# Redesigning a minibinder for 7,8-dihydroneopterin aldolase

The target is 7,8-dihydroneopterin aldolase from Alphaproteobacteria.

Target sequence: MTVGKMELVKPANIADARAAIRHVFIRDLELSCLIGVYQHEKEAAQRVRINLDLAVREGEPGGELHDDLANVVCYEQLSNGVRDLVGRGHTNLVETLAEEIANMCLTDGRVRSARIRVEKLDVFEDTASVGVEIERFNPEI

Starting binder: DSDIIRVILTFRIYDEELLEILVAALQGFGELTVYDDDDGAYLRVTEAANRDEDNIEEKARWLIRFVRDVRERFKEREEEEEEE

All structures here are computed, and every effect on binding is an estimate that no experiment has tested.

## Serine 2 to valine, arginine 44 to glutamine, arginine 71 to tyrosine

In the starting binder, our first reference, Ser2 hydrogen-bonds through backbone to target Arg136, Arg44 lies near target Arg117, and Arg71 forms a salt bridge with target Asp126. Is replacing all three an improvement or a regression?

A predicted regression. The mutant cannot be placed reliably on the target. Losing the salt bridge may contribute, but we cannot separate the swaps.

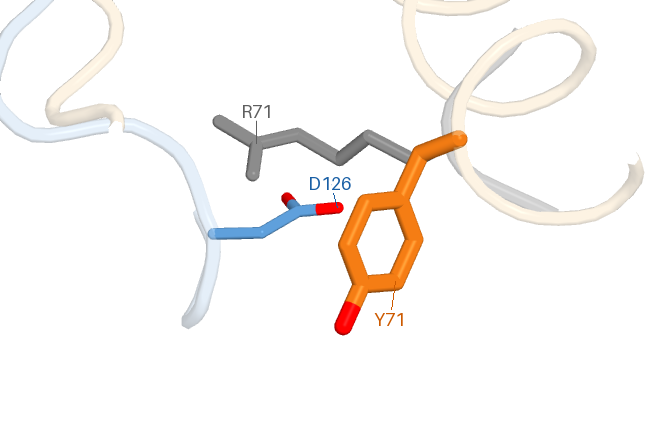
Arginine 71 to tyrosine, overlaid on the earlier pose beside target Asp126, with the old side chain gray, the new one orange and target residues blue. Throughout, dashed lines are the polar contacts of just the one model drawn; the discussion ignores those that don't recur across predictions.

## Aspartate 1 to asparagine, isoleucine 56 to tryptophan

The binder's Asp1 has no lasting partner, and Ile56, in its second helix, just grazes target Glu95. Would these swaps be a gain or a loss?

Neither, by prediction, so the reference stands. Trp56 rests against target Val94, Glu95 and Val132 and hydrogen-bonds to Glu95, but added contact need not bring added benefit.

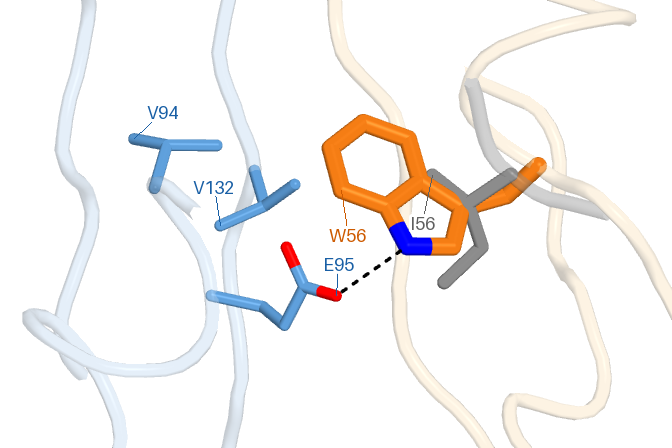
Isoleucine 56 to tryptophan, with target Val94, Glu95 and Val132.

## Arginine 44 to lysine

Arg44, on the binder's third strand, sits near the target's Arg117, another positive charge. A quick check on lysine: gain, loss or wash?

A computed loss, with no dependable bound arrangement. Lysine keeps the charge, so arginine's reach or flat guanidinium group may matter, though the contacts do not explain how.

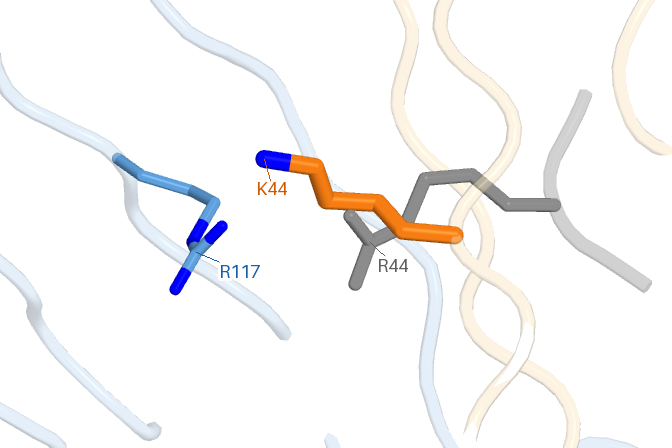
Arginine 44 to lysine, beside target Arg117.

## Isoleucine 5 to threonine, phenylalanine 11 to leucine

On the binder's first strand, Ile5 lies against target Val132 and Ile134, and Phe11 against target Thr127. How do these smaller side chains affect affinity?

Predicted affinity increases, and this mutant becomes the reference. Thr5 still touches Ile134 and hydrogen-bonds to target Arg136, while Leu11 keeps Thr127. Binder Ser2 releases Arg136, but binder Asp3 forms a salt bridge with it, and binder Ile4 pairs backbones with target Glu135. Longer strand pairing plausibly helps, though neither swap is tested alone.

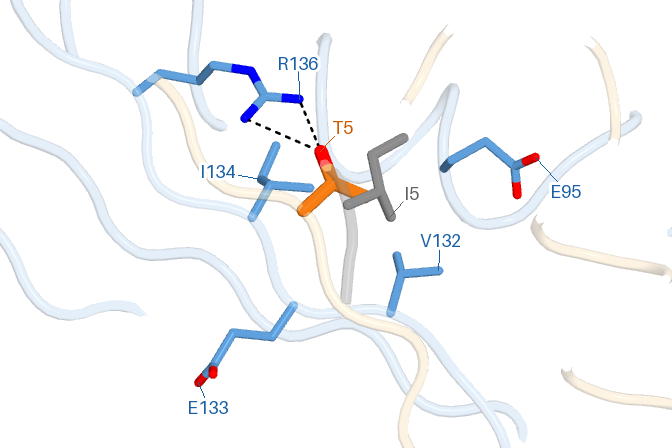
Isoleucine 5 to threonine, with target Val132, Ile134 and Arg136.

## Threonine 46 to alanine

Thr46, on the binder's third strand, makes no persistent contact with the target. Would alanine hurt binding?

No, it is actually expected to help, and we carry it forward. Ala46 has no partner either, although binder Ile8 now reaches target Val132. The effect is presumably indirect.

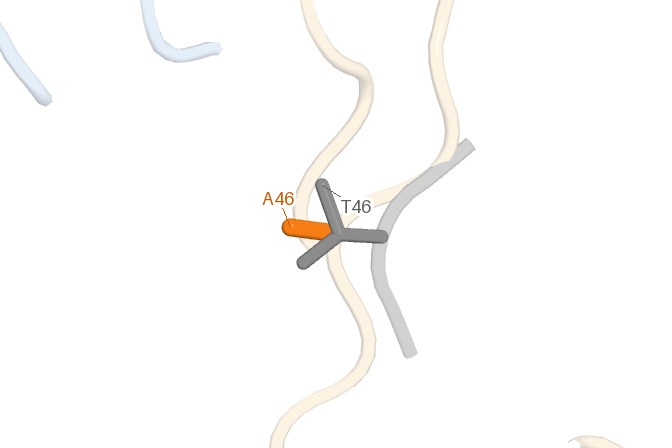
Threonine 46 to alanine, with no target residue near enough to draw.

## Isoleucine 4 to valine, leucine 11 to tryptophan, aspartate 37 to arginine

The binder's Ile4 makes backbone hydrogen bonds with target Glu135 and Arg136, Leu11 touches target Thr127, and loop residue Asp37 is unengaged. What happens to binding in this mutant?

It is predicted to go up, giving a new reference. Val4 and Trp11 preserve those contacts, and Arg37 forms a salt bridge with target Asp28, despite approaching target Arg49. That charge pair is a plausible reason, but the credit belongs to the group.

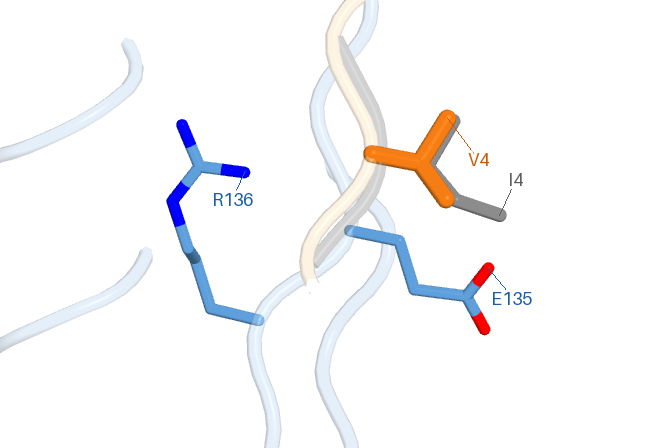
Isoleucine 4 to valine, with target Glu135 and Arg136.

## Arginine 6 to leucine, isoleucine 8 to valine, arginine 44 to isoleucine

The binder's Arg6 makes a salt bridge with target Glu133, Ile8 nestles among target Arg117, Glu119 and Gly131 through Glu133, and Arg44 neighbors Arg117. Is this mutant an improvement or a regression?

A large predicted regression, and the binder shifts position. Leu6 cannot keep the salt bridge, Val8 packs against only Arg117 and Val132, and Ile44 finds no partner. Backbone pairing survives at binder positions 6 and 8, suggesting that it needs side-chain support.

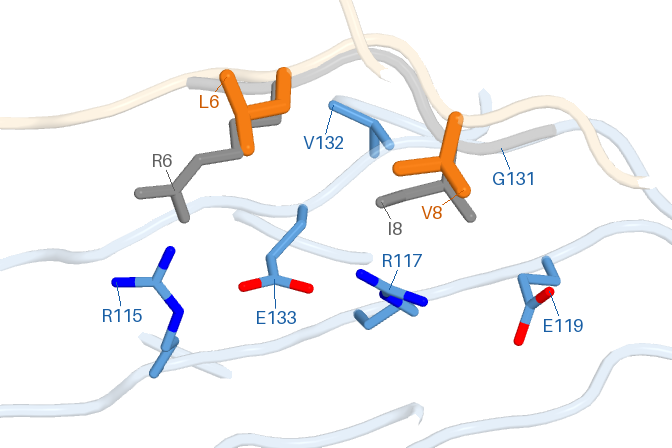
Isoleucine 8 to valine and arginine 6 to leucine, with target Arg117, Val132 and Glu133.

## Tyrosine 42 to glycine, arginine 44 to tyrosine, arginine 51 to glutamine

The binder's Tyr42 covers target Ala128, while its Arg44 and Arg51 lie near target Arg117 and Arg136, respectively. Would these swaps be a gain or a loss?

A large computed loss. None of the new residues engages the target, and binder Arg37 loses its salt bridge. Glycine may both uncover Ala128 and loosen the binder's third strand, outweighing any relief from charge repulsion.

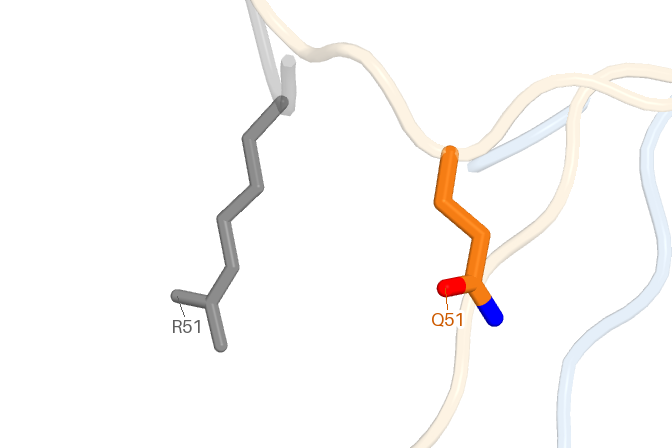
Arginine 51 to glutamine, with the old binder overlaid on the new pose and no target residue within drawing range.

## Leucine 9 to valine, threonine 10 to valine, glutamate 57 to methionine

The binder's Leu9 touches target Val130, Thr10 hydrogen-bonds with target Ala128 and Ser129, and helical Glu57 has no regular partner. Gain, loss or wash?

A predicted gain, and the reference takes all three. Val9 stays on Val130, now joined by Met57. Val10 retains the backbone pairing and packs against Ala128. Together they probably give this nonpolar stretch a better-matched cover.

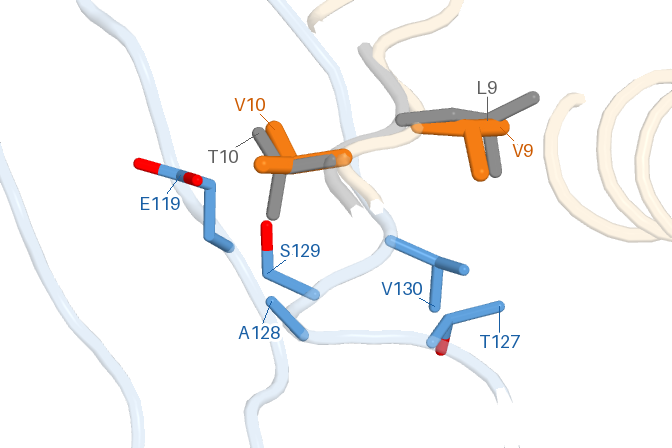
Threonine 10 to valine and leucine 9 to valine, with target Ala128, Ser129 and Val130.

## Arginine 6 to leucine, isoleucine 56 to lysine

The binder's Arg6 pairs with target Glu133, and Ile56 now rests on target Glu95 and Val132. What do these swaps do to affinity?

Modeled affinity decreases sharply. Leu6 keeps only backbone pairing, Lys56 touches only Glu95, and binder Ile8 and Met57 lose packing. The lost salt bridge and a charge beside nonpolar surface could both contribute.

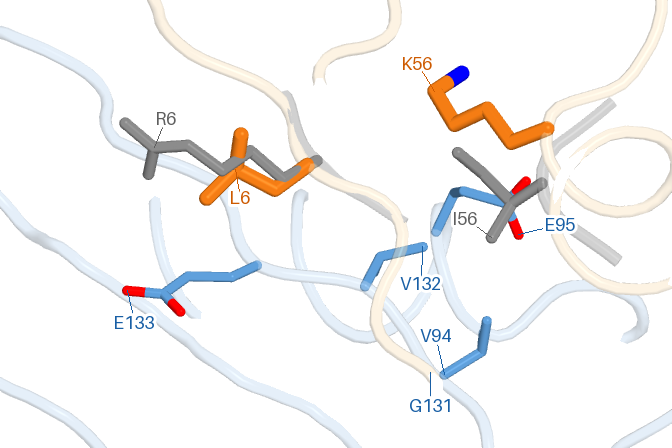
Arginine 6 to leucine and isoleucine 56 to lysine, with target Glu95, Val132 and Glu133.

## Aspartate 3 to histidine, arginine 6 to tyrosine, arginine 61 to valine

The binder's Asp3 leans on target Arg136, Arg6 bridges to target Glu133, and Arg61 hydrogen-bonds to target Tyr38. Would replacing them hurt binding?

Yes, it is predicted to hurt. His3 keeps its contact, but Tyr6 loses the salt bridge and Val61 the hydrogen bond. Binder Arg51 also parts from target Glu99. These missing polar links are a likely cause.

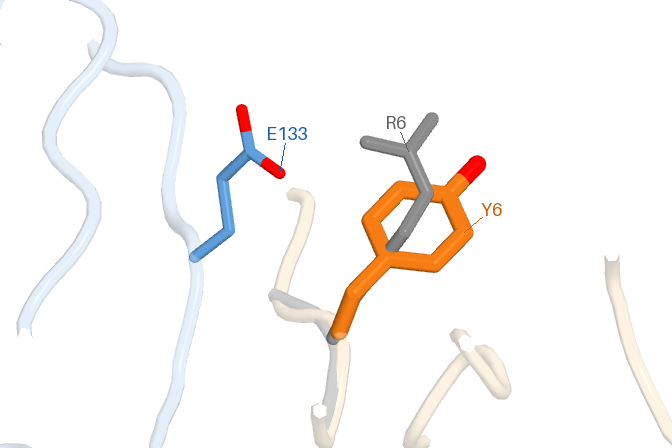
Arginine 6 to tyrosine, beside target Glu133.

## Isoleucine 8 to phenylalanine, arginine 51 to proline, isoleucine 56 to phenylalanine

The binder's Ile8 fits against target Arg117 and Gly131 through Glu133, Arg51 forms a salt bridge with target Glu99, and Ile56 meets target Glu95 and Val132. What happens to binding here?

It is expected to go down. Phe8 additionally reaches target Glu119, but Pro51 and Phe56 both disengage, which may account for part of the decline.

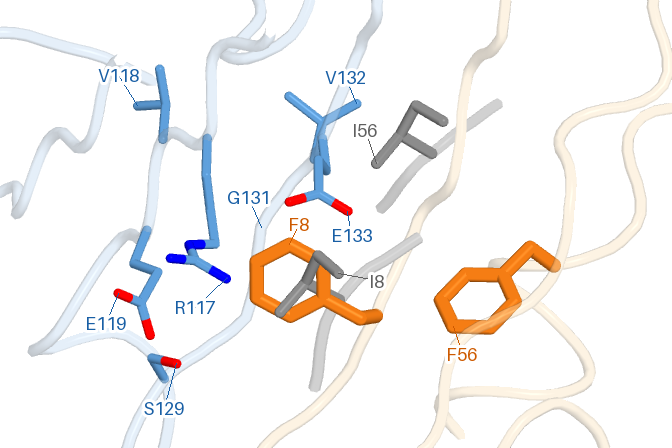
Isoleucines 8 and 56 to phenylalanine, with target Arg117, Glu119 and Val132.

## Isoleucine 8 to valine, tyrosine 42 to aspartate

The binder's Ile8 spans target Arg117 and Gly131 through Glu133, while Tyr42 shields target Ala128. Is this pair of swaps an improvement or a regression?

A severe regression in the prediction, with the binder displaced. Val8 retains only backbone pairing with Gly131, and Asp42 leaves Ala128. Both side chains are probably too short to maintain the packing.

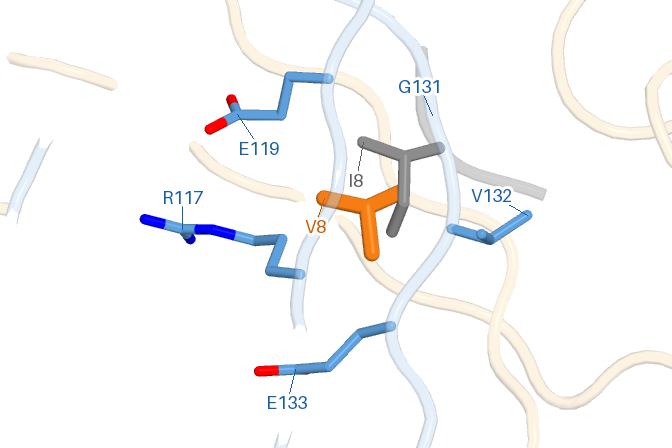
Isoleucine 8 to valine, with target Arg117, Gly131 and Glu133.

## Isoleucine 56 to glycine

Ile56 links the binder's second helix to target Glu95 and Val132. Would removing its side chain be a gain or a loss?

A modeled loss. Gly56 only brushes Glu95 and misses Val132. Lost nonpolar contact is the likely cost, and glycine may also weaken the helix.

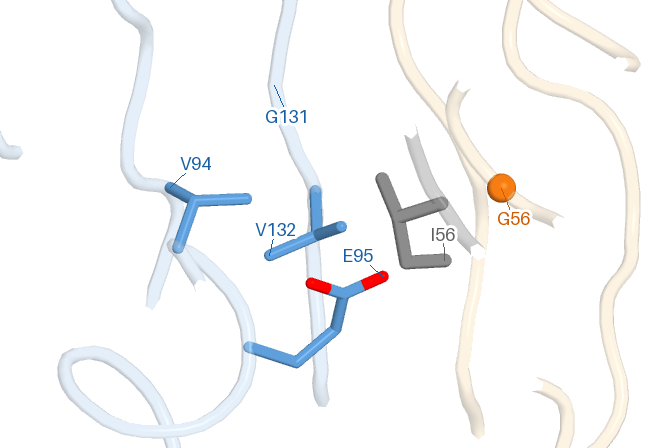
Isoleucine 56 to glycine, with target Val94, Glu95 and Val132.

## Tyrosine 42 to glutamate, isoleucine 56 to leucine

Again, the binder's Tyr42 sits on target Ala128, and Ile56 on target Glu95 and Val132. With a charge at one site and an isomer at the other, is it gain, loss or wash?

A predicted loss. Glu42 abandons Ala128, Leu56 keeps only Glu95, and binder Met57 slips off target Val130. Shape may matter alongside hydrophobicity, though either swap could be responsible.

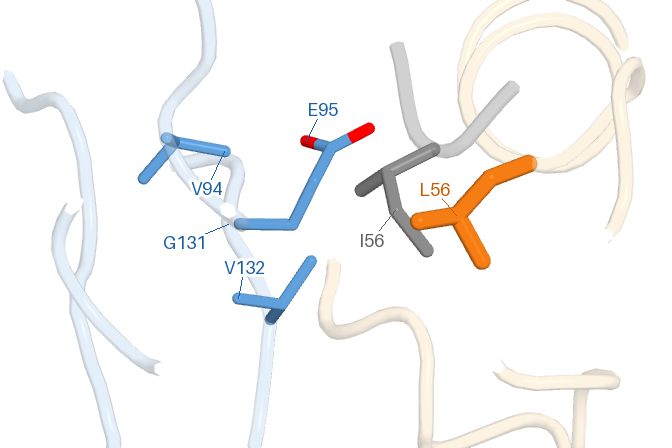
Isoleucine 56 to leucine, with target Val94, Glu95 and Val132.

## Isoleucine 8 to phenylalanine

The binder's Ile8 lies against target Arg117 and Gly131 through Glu133. How does phenylalanine alone affect affinity?

Computed affinity decreases. Phe8 adds target Glu119, and binder Arg44 gains a salt bridge with Glu133, but binder Ile56 loses target Val132. Perhaps the ring pries the neighboring packing apart.

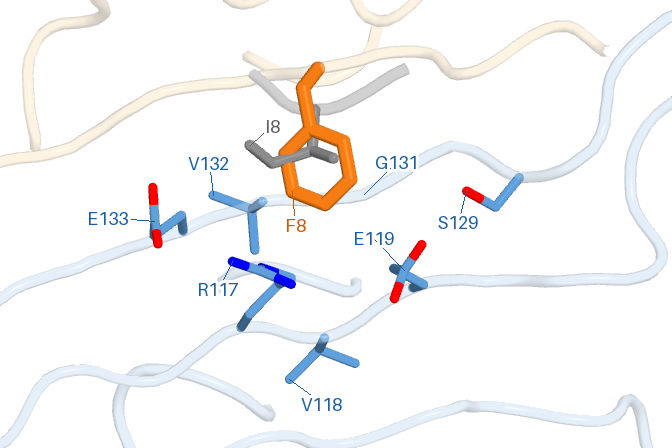
Isoleucine 8 to phenylalanine, with target Arg117, Glu119, Val132 and Glu133.

## What this target wants from a binder

The best design carries Val4, Thr5, Val9, Val10, Trp11, Arg37, Ala46 and Met57. It is predicted to be far better than the start, with a confidently modeled interface.

Final binder: DSDVTRVIVVWRIYDEELLEILVAALQGFGELTVYDRDDGAYLRVAEAANRDEDNIMEKARWLIRFVRDVRERFKEREEEEEEE

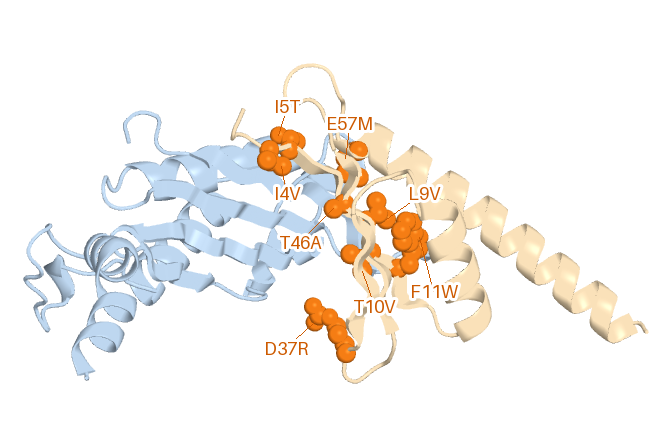
The final complex, with the target pale blue, the binder pale orange and side chains changed from the start as orange spheres.

The predictions favor a binder strand, positions 4 to 10, that pairs backbones with the target between Ala128 and Glu135. Along it, they favor threonine at 5 for target Arg136, arginine at 6 for target Glu133, isoleucine at 8, and valines at 9 and 10 over target Val130 and Ala128.

Around that strand, they favor nonpolar cover: binder Tyr42 on target Ala128, Met57 on target Val130, and a residue at 56 that reaches target Val132, as isoleucine and tryptophan can. Binder arginines 37, 51, 61 and 68 add polar links to target Asp28, Glu99, Tyr38 and Asp126, respectively. Many of these preferences rest on grouped swaps, and that for Arg68 on its modeled contacts alone.

Taken singly, phenylalanine at binder position 8, lysine at 44 and glycine at 56 are all disfavored. The predictions also argue against shortening binder Ile8 or replacing its Arg6, Tyr42 or Arg44, since every mutant that does so fares worse.